Student: How does a small protein grip a site that mixes a greasy patch between helices with many acidic side chains? It has to cover the nonpolar surface without stranding those charges away from water. The target is a DUF1997 domain-containing protein from Mycobacteriaceae, and the binder is a 71-residue minibinder.

Target sequence: MTGVPALSADCLGWARAAGFVHRTDDIAGVVEFRSEMGAPIRYVVRRPARDRLELVEVDELGDERLVLFVAEMKVLERYLFGLFGDDIRAEVELPFVELRWDRDALAEGYEIDDSSPGYQILTGSGSGPVAAVPRSEVGLLALVPLSHFLGWSLAALKRSFLDESFRPLLAADGSYAQPELRKPT

Starting binder: MSEPQKELKELYEEYKEKGILKDAEIEKGKNYYLATKFIPLPSGSTLRIKYLFQLSFRGIRVAIKDKIIPP

The two are predicted to dock like this:
């Protein structure tokens, strides 16, 4: 029994910078992101349970596709930073920077649980399941960078996405950097 | 080539075959294609269109951005 998910001002501002305005619907208990530029896709955030946040993509026909679910808001917000990040970089004329997503680039202390039918699950060694995406050929594209985003504050991620070379998230050689204050798990 | 990389290439080739990327400058990477097109306008300005075909958080996609560059 949960109300409207409480997204941070940083996250709402990030979506706005990507051209997505948000609306809250207190009756449905959701936050909706809709493109100002006429893109037909909407994103909906809802919390059907205390430990379950869902991000859903809704097309112009109203058909829903689950993007992921997570237990904690901090994980969802970092996912949303990645979701909108390339659009923001393009808008401010920053170069495209490819984030590695192969399994070998997964952050230390995380693993991908492929045993579940229908889902791939990012799992922390000390915290258990962190995020689940529908199984697909592209699931690692989000889960691997997300495993690194989790070691950084939103402020540091914002700085990274607005930096020409993605500092501090990436080291000078383009590999993922180790955050100075990574929490033990 | 992985299956997502094959699908990305097919999407890029579809745009190319349709003529959308005619005369574009192409930058290629392992998991992306960036096509930049410059179209002169009657006013003397230039329309720059960037097509970014990428494997991203949103999966396989093309992002299209344009800008009018004054003379």
């Amino acid at each position: 029994m949960t109300g409207v998910p409480a997204l941070s001002a940083d996250c709402l501002g990030w979506a706005r910078a990507a051209g997505f305005v948000h609306r809250t619907d207190d009756i449905a208990g959701v936050v909706e992101f809709r493109s100002e530029m006429g893109a037909p896709i909407r994103y909906v955030v809802r919390r059907p349970a205390r430990d379950r946040l869902e991000l859903v993509e809704v097309d112009e026909l109203g058909d829903e596709r689950l993007v992921l679910f997570v237990a904690e808001m901090k994980v969802l917000e970092r996912y949303l930073f990645g979701l909108f990040g390339d659009d923001i970089r393009a808008e401010v004329e920053l170069p495209f920077v490819e984030l590695r997503w192969d399994r070998d680039a997964l952050a230390e202390g995380y693993e991908i649980d492929d045993s579940s039918p229908g889902y791939q699950i990012l799992t922390g060694s000390g915290s258990g399941p962190v995020a689940a995406v529908p199984r697909s050929e592209v699931g690692l594209l989000a889960l691997v960078p997300l495993s690194h985003f989790l070691g950084w504050s939103l402020a540091a991620l914002k700085r990274s996405f607005l930096d020409e070379s993605f500092r501090p998230l990436l080291a000078a050689d383009g590999s993922y950097a180790q955050p100075e204050l990574r929490k033990p798990t | 080539m992985s299956e997502p990389q094959k699908e990305l290439k097919e999407l890029y080739e579809e745009y190319k075959e349709k003529g959308i990327l005619k005369d574009a400058e192409i930058e290629k990477g392992k998991n992306y294609y960036l096509a930049t097109k410059f179209i002169p306008l009657p006013s003397g300005s230039t329309l720059r269109i960037k097509y970014l075909f990428q494997l991203s958080f949103r999966g396989i996609r093309v992002a299209i951005k344009d800008k009018i560059i004054p003379p």

Tutor: Every structure and every effect on binding here comes from computation, not experiment. Each trial is compared with the parent sequence, meaning the best design so far.

Student: The first trial is P4D/F57Y. Binder P4, in the first helix, rests against target E137 and V138. Binder F57, in a loop, nestles among target Y79, G82, L83, A142, P145 and F149. Would you keep this variant or drop it?

Tutor: Drop it; predicted binding suffers. No reliable bound arrangement emerges. Both changes put polar groups against largely nonpolar surface, which may be costly, but their effects can't be separated.

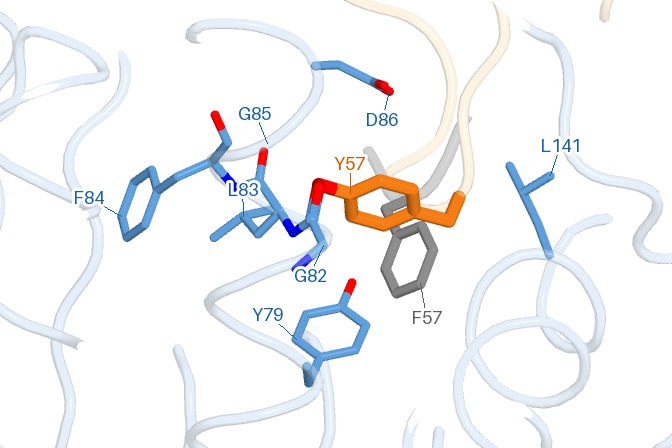
F57Y near target Y79, G82, L83 and L141, with the old side chain gray, the new one orange and target residues blue. The close-ups each come from a single predicted structure, whose polar contacts are dashed; the text goes by what most predictions agree on, which may be fewer bonds.

Student: Binder Y32, on the second strand, lies against target F96 and E98. Does Y32I improve recognition of the target?

Tutor: No, predicted recognition worsens, and the binder's placement becomes uncertain. Branched isoleucine may be a poor substitute for a flat ring against this target loop.

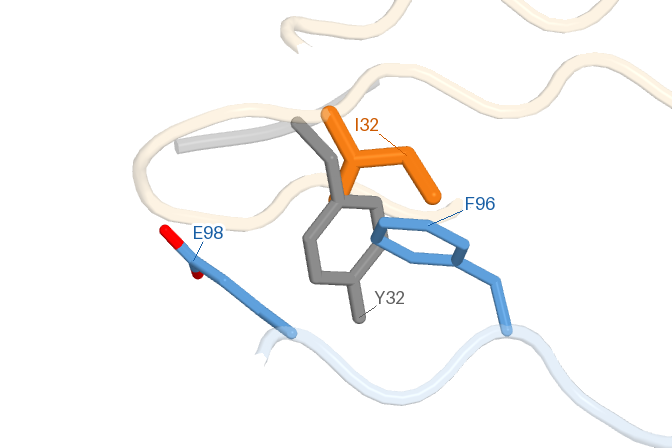
Y32I beside target F96 and E98.

Student: Binder L52, on the third strand, also touches target F96. Does L52F retain less affinity than the parent sequence?

Tutor: Yes, it is predicted to retain less. There is no dependable complex to inspect, though the larger, stiffer ring may not fit where leucine does.

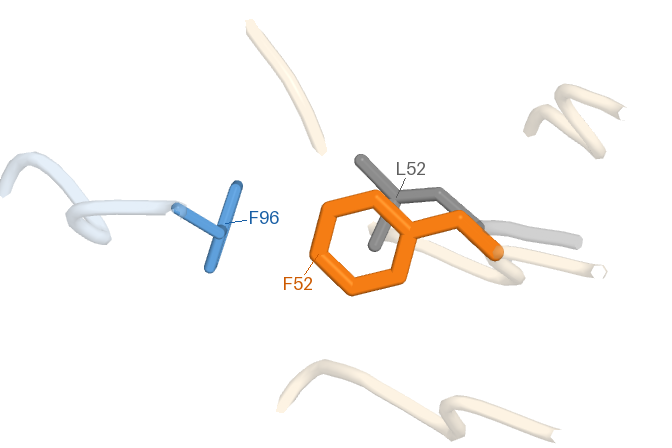
L52F beside target F96.

Student: Binder loop residue N31 hydrogen-bonds to target E98, including through the backbone, and leans on E98 and W101. Which direction does affinity move with N31D?

Tutor: Upward, in the prediction, so N31D joins the parent sequence. D31 keeps the backbone bond to target E98 and trades the other for a hydrogen bond to target W101, which binder P4 now touches too. Aspartate is a good acceptor for tryptophan's ring NH, and that plausibly outweighs having the negative E98 nearby.

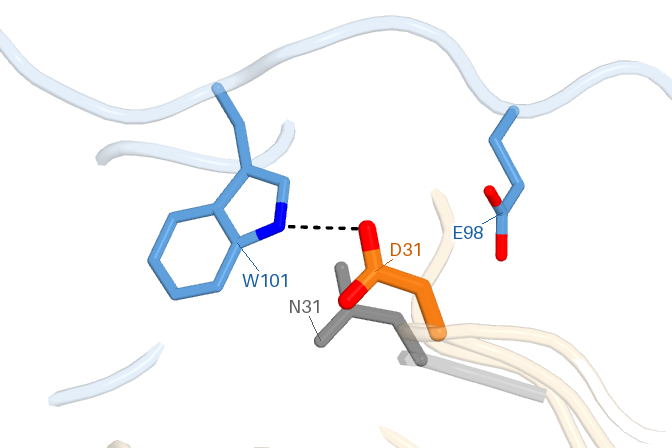
N31D with target E98 and W101.

Student: Back at binder Y32, which lies against target F96 and E98, would you keep Y32H or drop it?

Tutor: Keep it; modelled binding improves, and the parent sequence now carries N31D/Y32H. Histidine preserves those contacts and adds hydrogen bonding to target E98, partly through the backbone, although binder R58 stops pressing against target L83. A flat ring seems to suit this spot, given the isoleucine result, and a smaller one with polar nitrogens may pair better with the glutamate.

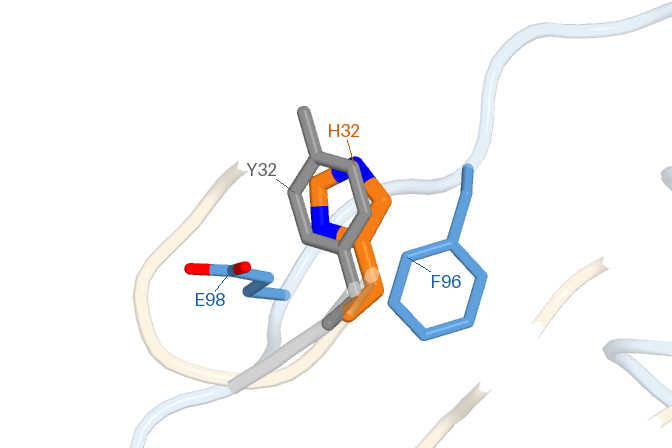
Y32H with target F96 and E98.

Student: Binder R61, on the fourth strand, forms a salt bridge with target D87. Does R61Q confer better recognition?

Tutor: No; predicted recognition is essentially unaffected, and R61 stays. Glutamine makes no lasting contact with the target. The bridge may be dispensable because binder R58 also pairs with target D87.

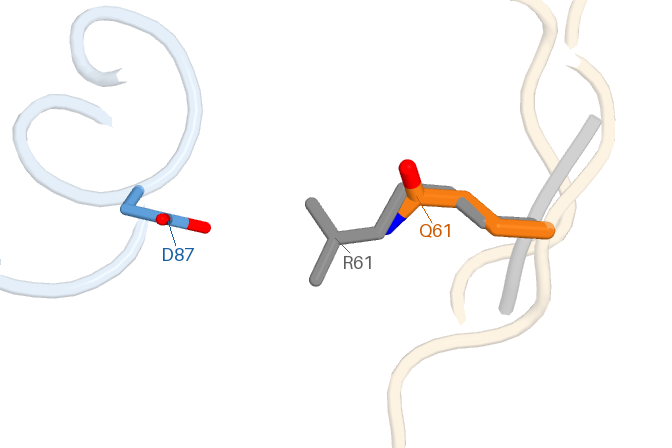
R61Q near target D87.

Student: In the third strand, binder Q54 hydrogen-bonds to target D86 and touches F96, while binder F57 fills the pocket around target Y79, L83 and P145. Does Q54E/F57V retain less affinity than the parent sequence?

Tutor: Yes, far less is predicted, with no trustworthy placement of the binder. Glutamate could repel target D86, and valine could leave much of the pocket empty. This trial alone can't distinguish those explanations.

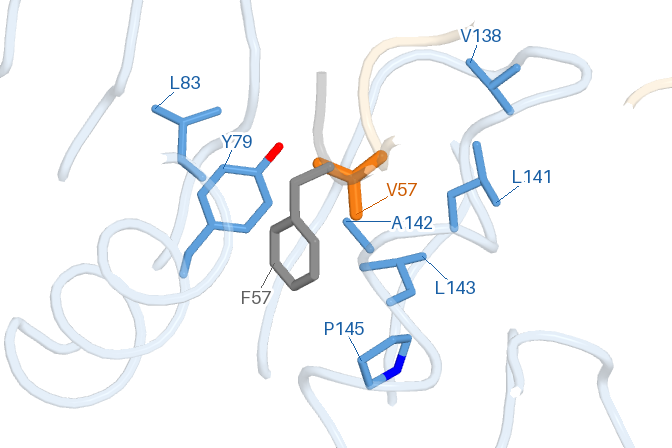
F57V laid onto the earlier design's pose, near target Y79, L83, L141, A142 and P145.

Student: Binder G29, in a loop, only grazes target E98. G29W/F57L changes it along with the binder's pocket-filling F57. Which way does affinity move?

Tutor: Sharply downward, as computed, and no convincing complex forms. Tryptophan may crowd the binder loop, and leucine, though greasy, lacks phenylalanine's broad face. Either or both could be responsible.

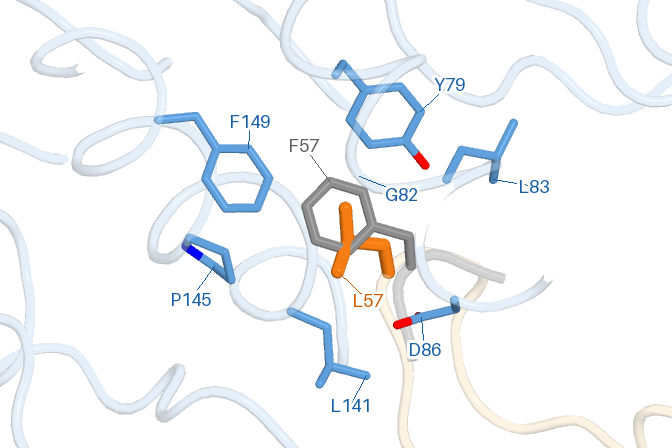
F57L among target Y79, G82, L83, P145 and F149.

Student: Binder H32 lies against target F96 and bonds to E98, and binder L52 touches that same F96. Would you keep H32Y/L52F?

Tutor: Drop it; binding is expected to suffer. Y32 still touches target F96 and E98 but loses the hydrogen bonds, while F52 meets target A90 instead of F96. Undoing the helpful histidine change probably costs something, and L52F is unfavorable alone in the starting design, so both may contribute.

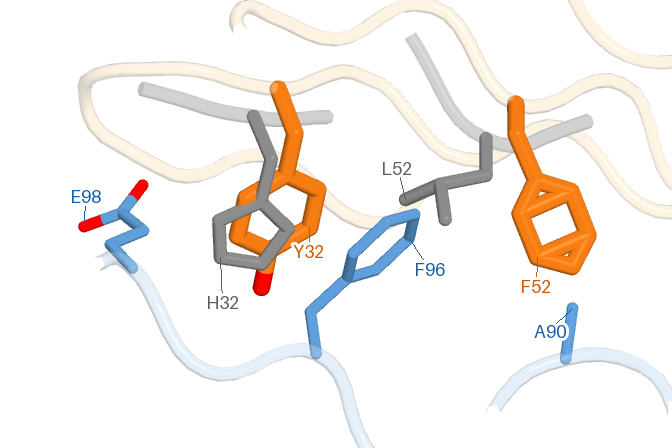
H32Y/L52F with target A90, F96 and E98.

Student: Binder P4 sits against target W101, E137 and V138. Binder loop residue R58 touches target F20, hydrogen-bonds to the L83 backbone and pairs with D87. Does P4L/R58A improve recognition?

Tutor: No, predicted recognition is far worse, and the bound arrangement is unresolved. Alanine can't reproduce arginine's charge or reach, and leucine may fit poorly where compact proline sits. The blame can't be assigned to just one.

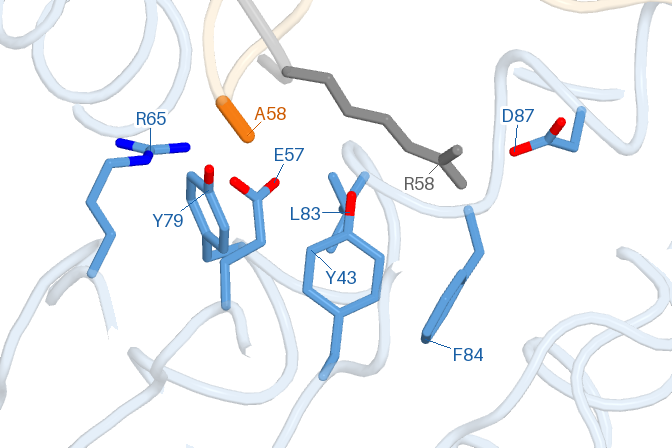
R58A near target Y43, L83, F84 and D87.

Student: Take Q54E alone, at the binder glutamine that bonds to target D86 and touches F96. Does it retain less affinity than the parent sequence?

Tutor: No, it retains about the same predicted affinity, and Q54 stays. E54 still touches target F96, but loses the hydrogen bond and sets a negative charge beside D86. Binder K65 also slips off target A90. The contacts don't explain why this costs so little, but the result points to F57V as the likely main problem in Q54E/F57V.

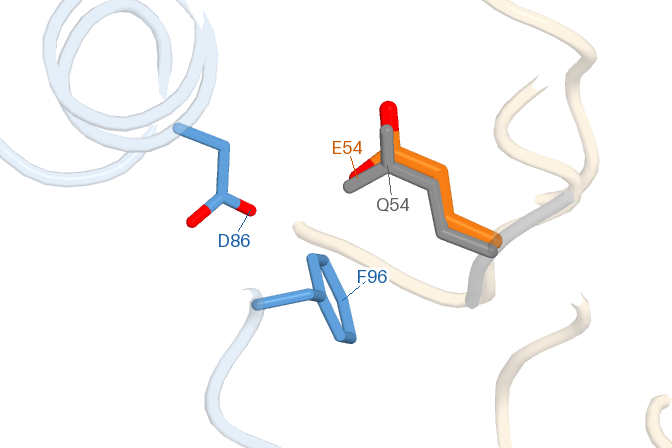
Q54E with target D86 and F96.

Student: Binder loop residue K30 makes a backbone hydrogen bond to target E98, and binder H32 engages target F96 and E98. Where does affinity go with K30E/H32Y?

Tutor: Downward, according to the prediction. E30 keeps the backbone bond, and binder R58 settles against target L83 again, but Y32 lacks histidine's hydrogen bonds to target E98. That loss could be explanation enough, so the effect of the added negative charge is unclear.

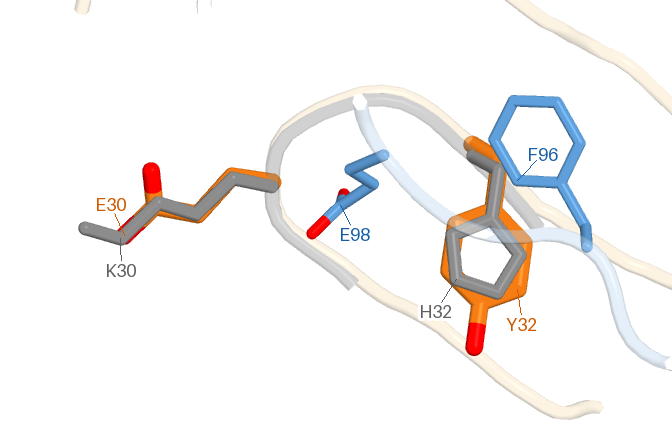
K30E/H32Y with target F96 and E98.

Student: K30R/K65R changes that same backbone-bonded lysine and binder K65, on the fourth strand, which touches target A90 and pairs with E91. Keep it or drop it?

Tutor: Keep it; predicted binding improves, and both changes enter the parent sequence. R30 holds the backbone bond to target E98 and gains a salt bridge to D102, despite coming near the target's positive R100. R65 stays against target A90 and switches its bridge from E91 to D87. Arginine's longer reach and broad charged tip may suit these carboxylates, though neither change can be credited alone.

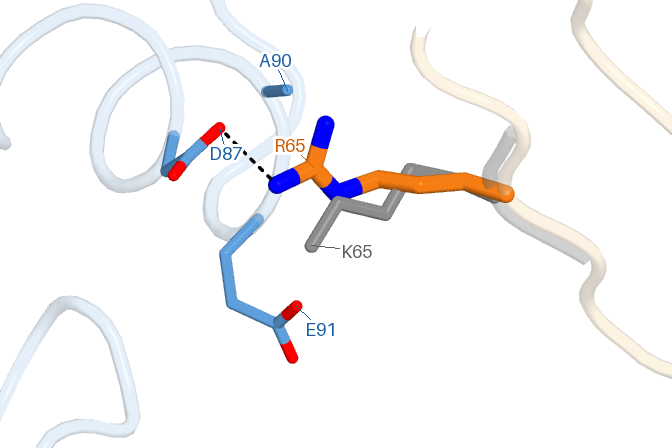
K65R with target D87, A90 and E91.

Student: Binder G29 makes just a glancing contact with target E98. Does G29A confer improved recognition?

Tutor: No, computed recognition worsens greatly, with no dependable binding position. So faint a contact doesn't explain that. Glycine permits backbone angles that other residues resist, so the loop may need it to present binder residues 30 to 32. G29W might likewise account for the loss with G29W/F57L.

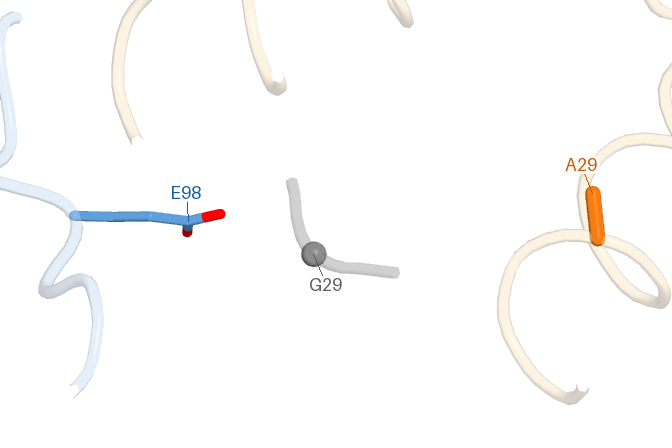
G29A laid onto the earlier design's pose, near target E98.

Student: Binder F57 is still surrounded by target Y79, G82, L83, A142, P145 and F149. Does F57H retain less affinity than the parent sequence?

Tutor: Yes, it is predicted to retain far less, and the binder can't be placed with any certainty. Histidine has a flat ring, but is probably too small and polar for this greasy pocket. A need for both bulk and nonpolar character would also fit the tyrosine, valine and leucine variants, although each of those carries another change.

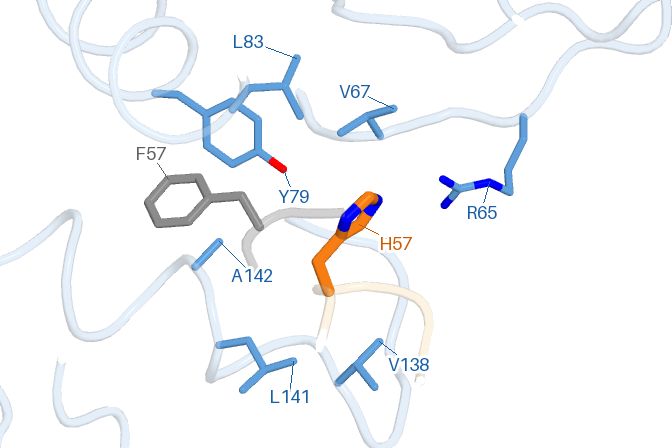
F57H laid onto the earlier design's pose, near target Y79, L83, V138, L141 and A142.

Student: Which design comes out best overall?

Tutor: The one carrying K30R/N31D/Y32H/K65R. Its predicted binding is far better than the starting design's, and its interface is modelled with confidence.

Final binder: MSEPQKELKELYEEYKEKGILKDAEIEKGRDHYLATKFIPLPSGSTLRIKYLFQLSFRGIRVAIRDKIIPP

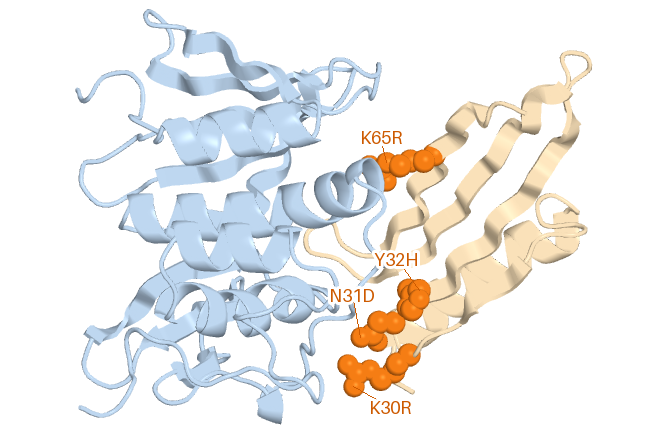
The whole final complex, with the target pale blue, the binder pale orange and the side chains changed by K30R/N31D/Y32H/K65R as orange spheres.

Student: So what does this target want from a binder?

Tutor: The predictions favor a nonpolar anchor with well-placed polar partners around it. Phenylalanine at binder position 57 fills the pocket between the target's helices, while binder P4, L55 and I60 cover the neighboring target W101, V138 and L141. Along the target loop from F96 to D102, they favor binder glycine at 29, aspartate at 31 to accept a hydrogen bond from tryptophan, and histidine at 32 to combine ring contact with hydrogen bonding. Arginines at binder 30 and 65, favored as a pair, reach target D102 and D87.

They argue against a smaller or more polar residue at binder 57, even a methyl group at 29, isoleucine or tyrosine at 32, phenylalanine at 52, and replacing P4 and R58 together. Binder positions 54 and 61 look more forgiving. Net charge alone is a poor guide on this acidic site: an added aspartate is predicted to help where it finds a hydrogen-bond partner, while a salt bridge elsewhere can go with little effect.